# Reshaping a nanobody against an Escherichia coli DUF3168 protein

Let's begin with a tryptophan, the only one in our target sequence. It sits on a beta strand of a DUF3168 domain-containing protein from Escherichia coli, and that strand and a neighbouring helical stretch form most of the site we are exploring.

Here is the target: MVSDTASDVLDGQAESRITVQIDVWATVPDDADNIREQALDAVRKLAPSVISKTQGYDPDSRLSRATLEFQVIA

And here is our starting binder, a nanobody: DVQLVESGGGLVQPGGSLRLSCAASGRTLSILLTGWFRQAPGKAREFVVAINFLGLINDAVSLEGRFTISRDNAKNTVYLQINSLRPEDTAVYYCASGSRVVLGKILREPFFAYWGQGTLVTVSS

Structure prediction before any mutation:
């Protein structure tokens, strides 16, 4: 069930909210993406919010990046 | 805020073993990157090993697998097992934690926002 309750968080939420960023680097973009999806599956049990996925490439290291960013209340 | 407290340091003989502990308060280590650094006298602090929330481990290749990290989520504690101790392992060992998890790249100090005070390990011949 997608919870609208998480999207309705009110002003005055506890100050313990933290942002977690997971960066996955691999030589092949699909490998980075697959590992990020495994990380997302593991993260779902933490009741994350504000989930964001981005991608990138670093020409200096020749590595592809897949990033997962989310918030949890600690 | 996270407080990290290292323990278990002390004097050991070469060839011996030691287990260091890093107990956390304030936030659970299960969602964080947690690891160990060390600083020998007169040297820069260097990365030893880290574990992320997926249980994946990054370690320094130069340490030849003598350093093993593990985590006990129920106790909110991370351990460093050091085997086959050598005099060059003499250092202050620091526990560190951060909310940035990096896979497939070498971990560096800026990825760790929270640091303990350190525990001294002395390996005497």
């Amino acid at each position: 069930m997608v919870s609208d309750t998480a999207s309705d968080v009110l002003d005055g939420q506890a100050e313990s909210r933290i942002t977690v960023q997971i960066d996955v680097w691999a030589t092949v973009p699909d490998d980075a993406d697959n590992i990020r999806e495994q990380a997302l599956d593991a993260v779902r049990k933490l009741a994350p919010s504000v989930i964001s996925k981005t991608q990138g490439y670093d020409p200096d290291s020749r590595l592809s990046r897949a990033t997962l960013e989310f918030q949890v209340i600690a | 805020d996270v407080q990290l407290v290292e323990s278990g340091g002390g004097l050991v003989q070469p060839g011996g073993s030691l287990r260091l502990s890093c107990a956390a308060s304030g936030r659970t280590l299960s969602i964080l990157l947690t690891g160990w650094f060390r600083q020998a006298p007169g040297k820069a602090r260097e990365f030893v090993v880290a574990i992320n929330f997926l249980g994946l481990i990054n370690d320094a290749v130069s340490l030849e697998g003598r350093f093993t990290i593990s985590r006990d989520n129920a106790k909110n504690t991370v351990y460093l097992q050091i085997n086959s101790l050598r005099p060059e392992d003499t250092a202050v060992y620091y526990c560190a934690s951060g909310s940035r998890v990096v896979l497939g790249k070498i971990l560096r100090e800026p990825f760790f926002a929270y640091w303990g005070q350190g525990t001294l390990v002395t390996v005497s011949s």

Numbering runs sequentially along each chain, without an antibody scheme. Every structure and every shift in binding here comes from computation, not measurement.

At the outset, Ser99, Val101 and Leu103 in the binder's CDR3 loop form backbone hydrogen bonds with target Gln21, Asp23 and our tryptophan, Trp25. Binder Arg100 and Lys105 add salt bridges, while CDR1 and CDR2 supply hydrophobic contacts. In each round, a script makes a swap in the best design so far, which we call the baseline.

## 1. Position 31 in CDR1

We start with p.Ile31Arg, which ranks worse than the baseline. Isoleucine rests against target Ile18 and Leu46, whereas the arginine variant cannot be placed reliably. A charge probably suits those greasy neighbours poorly, so isoleucine stays.

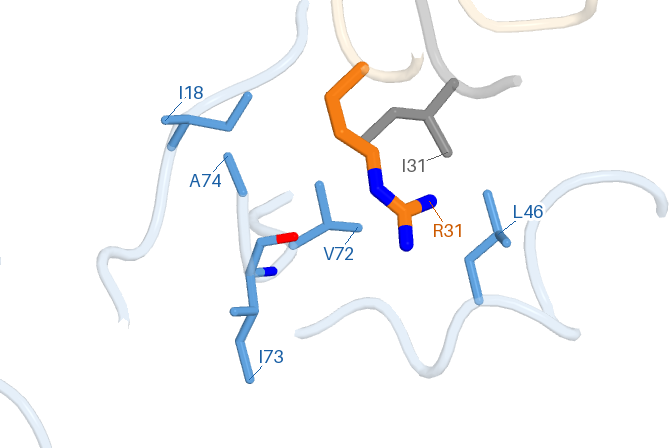
The swap p.Ile31Arg, with the old side chain gray, the new one orange, and target residues including Ile18 and Leu46 blue. Only one of the repeated predictions is pictured each time, with dashes for its possible hydrogen bonds; the text goes by what most predictions agree on, which may be fewer bonds.

## 2. Position 53 in CDR2

Next, p.Phe53Asp is predicted to be damaging. The ring lies against target Ile22 and Val43, and with aspartate no dependable complex emerges. Burying a carboxylate among hydrocarbons is costly, which may explain it. We keep phenylalanine.

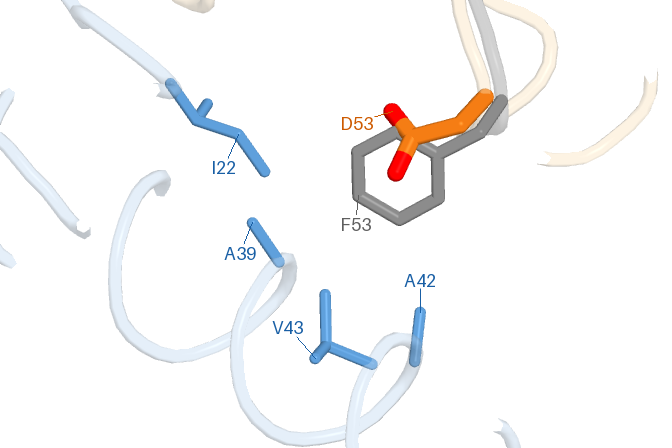
The p.Phe53Asp variant laid onto the earlier pose, with target Ile22, Ala39, Ala42 and Val43.

## 3. Position 100 in CDR3

With p.Arg100Ser, predicted affinity is lower. Arginine forms a salt bridge with target Asp23, and serine has neither the charge nor the reach to replace it. That is a plausible cause, though the variant's placement is uncertain. The baseline stands.

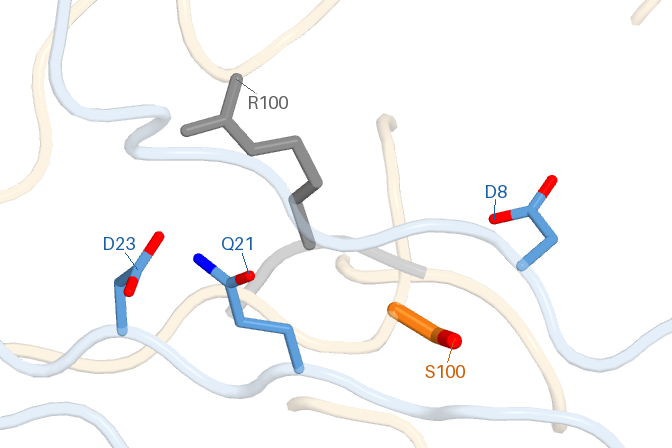
The swap p.Arg100Ser beside target Asp8, Gln21 and Asp23.

## 4. Position 100 again

What about a longer polar residue? The swap p.Arg100Gln also scores below the baseline, again without a trustworthy pose. Glutamine offers length but no charge, suggesting that the pairing with target Asp23 matters at this stage. Arginine remains.

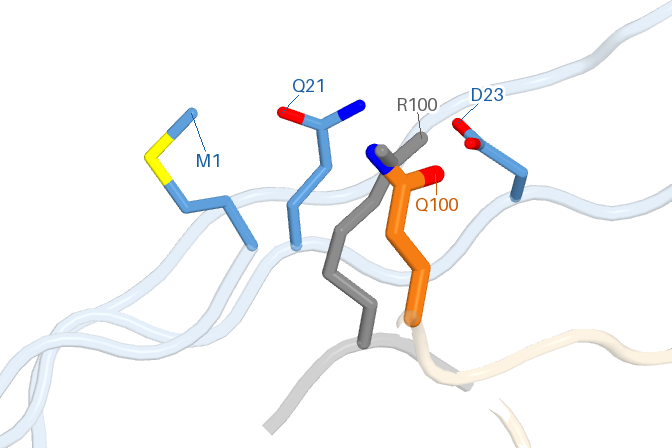
The swap p.Arg100Gln beside target Met1, Gln21 and Asp23.

## 5. Position 105 in CDR3

Now p.Lys105Phe gives a predicted loss and is dropped. Lysine lies along target Trp25 and Leu63 and forms a salt bridge with Asp58. You might expect a ring to stack on the tryptophan, but no convincing arrangement appears. Perhaps rigid bulk fits this part of the loop badly.

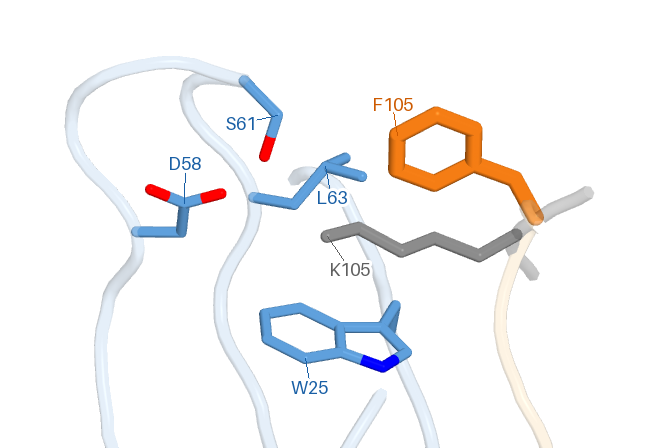
The p.Lys105Phe variant laid onto the earlier pose, with target Trp25, Asp58, Ser61 and Leu63.

## 6. Position 103 in CDR3

The swap p.Leu103Ile is predicted to be advantageous. Both isomers make backbone hydrogen bonds with target Asp23 and Trp25 and touch Val24, but isoleucine also reaches Ile35 in the helix. That contact may help, as may the liking of beta-branched residues for strand geometry. Ile103 joins the baseline.

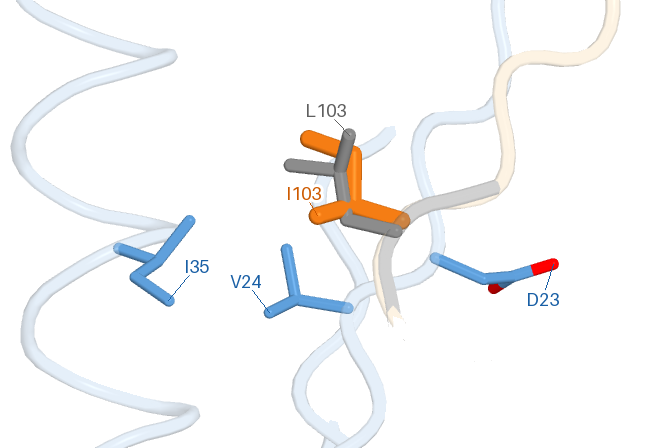
The swap p.Leu103Ile with target Asp23, Val24 and Ile35.

## 7. Position 105 again

Here p.Lys105Gly scores above the baseline and is carried forward. The salt bridge to target Asp58 and the contact with Leu63 disappear, and glycine only grazes Trp25. Elsewhere, binder Arg27 gains a contact with target Ala74. Glycine's backbone freedom may let the loop settle in a way that outweighs what lysine offers.

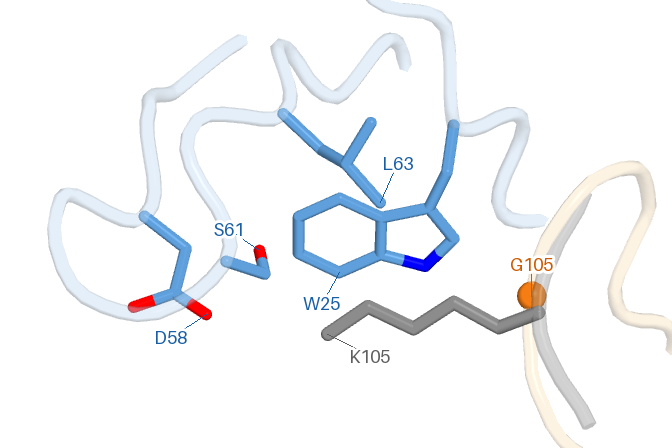
The swap p.Lys105Gly with target Trp25, Asp58, Ser61 and Leu63.

## 8. Position 31 again

Back in CDR1, p.Ile31Phe ranks far worse. Isoleucine now touches target Leu46 and Ala74, and phenylalanine adds Ile18 and Val72. However, binder Arg27 loses its packing against target Ala74, as does binder Ser99 against target Val20. The ring seems to win room at the expense of other contacts, and we set it aside.

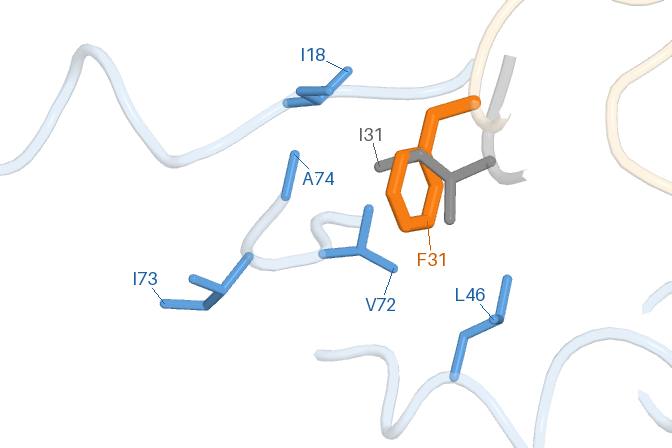
The swap p.Ile31Phe among target Ile18, Leu46, Val72 and Ala74.

## 9. Position 103 again

Predicted affinity is lower with p.Ile103Phe. The ring preserves the backbone bonds and the contacts with target Val24 and Ile35, and even adds Ile22. The contacts alone don't explain the loss, though isoleucine's shape may suit the strand better. We keep Ile103.

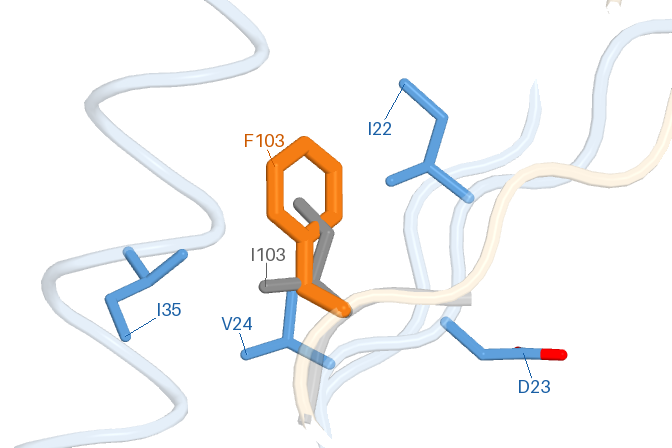
The swap p.Ile103Phe with target Ile22, Asp23, Val24 and Ile35.

## 10. Position 98 in CDR3

The swap p.Gly98Ser scores below the baseline. Neither residue has a lasting contact with the target, yet binder Arg27 and Ser99 again lose their packing against target Ala74 and Val20, respectively. A side chain here may distort the loop, so glycine stays.

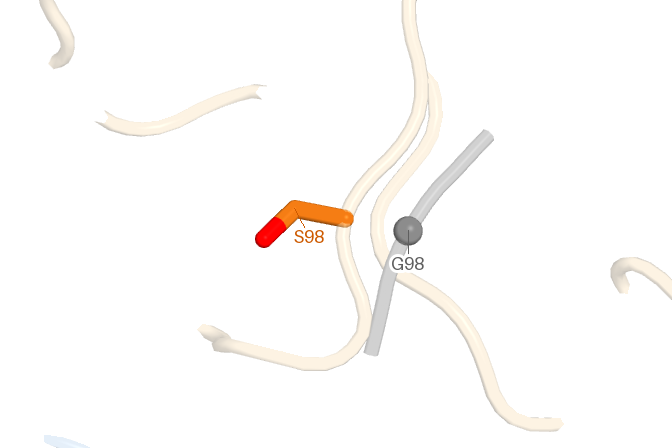
The swap p.Gly98Ser, with no target residue near enough to draw.

## 11. Position 110 in CDR3

Then p.Pro110Arg brings a predicted gain and enters the baseline. Neither residue engages the target consistently, so contacts offer no explanation. Releasing proline's constraint on the backbone is one possibility, and the added charge is another.

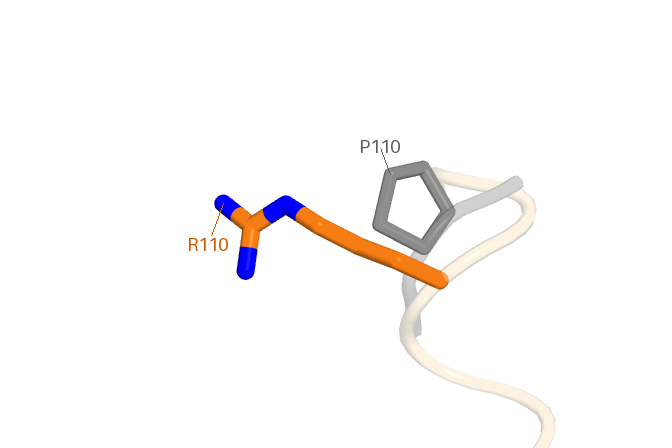
The swap p.Pro110Arg, with no target residue near enough to draw.

## 12. Position 105 revisited

With p.Gly105Arg, we see a large predicted loss. Where glycine merely brushes target Trp25, arginine leans on Trp25 and Leu63 and restores the salt bridge to Asp58. Those contacts look attractive, but glycine outranks lysine, phenylalanine and arginine alike, which points to a need for smallness or flexibility. Gly105 stays.

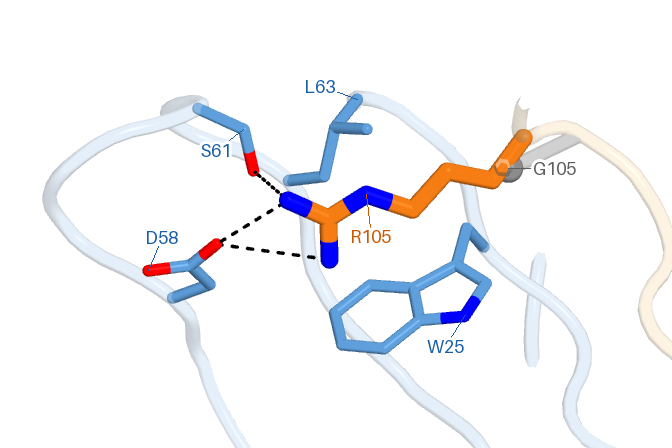
The swap p.Gly105Arg with target Trp25, Asp58, Ser61 and Leu63.

## 13. Position 27 in CDR1

The swap p.Arg27Lys ranks better, and we adopt it. Arginine touches target Ala74 and hydrogen-bonds to its backbone, while lysine holds no persistent contact. Meanwhile, binder Thr28 meets target Val72, and binder Leu32 meets target Leu46. Letting go of the end of the target chain may allow CDR1 to settle onto this hydrophobic surface.

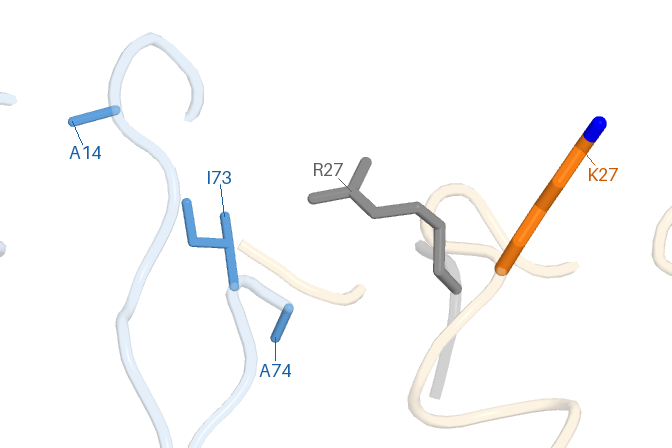
The swap p.Arg27Lys near target Ala14, Ile73 and Ala74.

## 14. Position 101 in CDR3

Now p.Val101Gly is predicted to be severely damaging. The backbone bonds to target Gln21 and Asp23 survive, but valine's contact with Ile22 goes. Although binder Ile31 picks up target Leu46, binder Thr28, Leu29 and Leu32 lose target Val72, Ile18 and Val20, respectively. Valine probably both covers Ile22 and steadies the wider interface, so it remains.

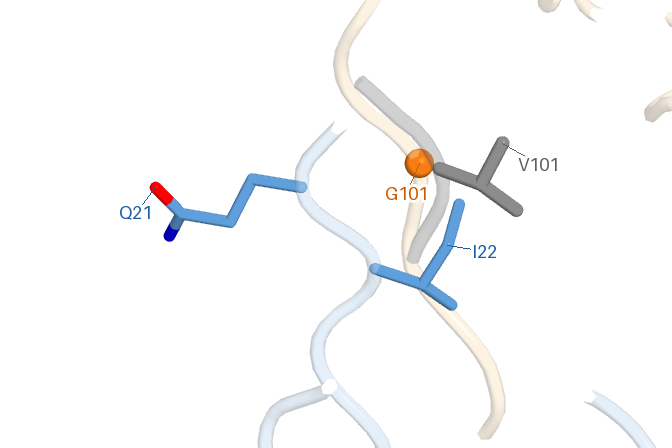
The swap p.Val101Gly beside target Gln21 and Ile22.

## 15. Position 31 revisited

On the current baseline, p.Ile31Phe gives higher predicted affinity and is kept. Isoleucine by now has no regular partner, while phenylalanine lies against target Lys45 and Leu46 in the helical stretch.

The same swap ranks far worse in round 8, and the two backgrounds differ by p.Arg27Lys/p.Pro110Arg. The CDR1 rearrangement accompanying Lys27 may give the ring a new home, but no variant separates the effects of those two swaps on it.

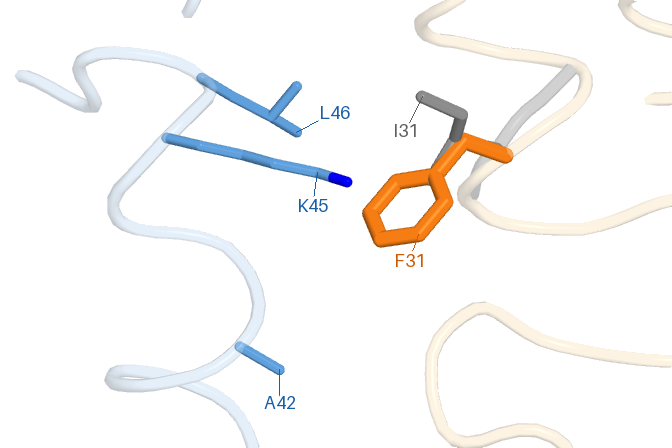
The swap p.Ile31Phe with target Ala42, Lys45 and Leu46.

## 16. Position 104 in CDR3

The swap p.Gly104Tyr scores far below the baseline. Glycine makes only glancing contact with target Trp25 and Leu63, and the tyrosine variant has no reliable placement. The loop may lack room for a ring, or need a bend that glycine permits. We retain Gly104.

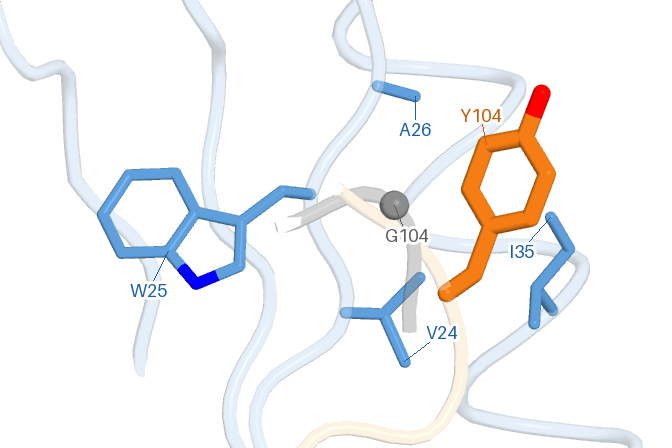
The swap p.Gly104Tyr near target Val24, Trp25, Ala26 and Ile35.

## What this target wants

The best design carries p.Arg27Lys/p.Ile31Phe/p.Leu103Ile/p.Lys105Gly/p.Pro110Arg. It ranks far better than the start, and its interface is predicted with confidence.

Here is its sequence: DVQLVESGGGLVQPGGSLRLSCAASGKTLSFLLTGWFRQAPGKAREFVVAINFLGLINDAVSLEGRFTISRDNAKNTVYLQINSLRPEDTAVYYCASGSRVVIGGILRERFFAYWGQGTLVTVSS

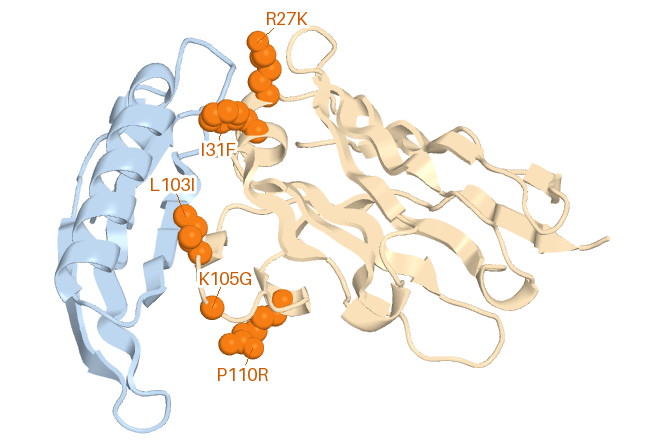
The whole final complex, with the target pale blue, the binder pale orange and the side chains that differ from the start as orange spheres.

So what do the predictions favor? First comes a CDR3 that pairs with the target strand, through the backbones of binder Ser99, Val101 and Ile103. Beta-branched hydrophobic side chains suit it, with Val101 covering target Ile22 and Ile103 reaching target Val24 and Ile35. Arginine is preferred to the neutral residues tried at binder position 100, although its salt bridge is not a feature of the final interface.

Second, they favor hydrophobic cover alongside that pairing. Binder Phe53 spans target Ile22, Ala39, Ala42 and Val43. In CDR1, Thr28 meets target Val72, Leu29 meets Ile18, Leu32 meets Val20 and Leu46, and Phe31 meets Lys45 and Leu46. That last ring helps only in the background containing binder Lys27 and Arg110, each a predicted gain without steady target contact.

Finally, the predictions argue against charge at binder positions 31 and 53, glycine at 101, a ring at 103, and side chains at 98, 104 and 105. Beside the target's tryptophan, they favor a small, flexible pair of glycines, even at the price of a salt bridge.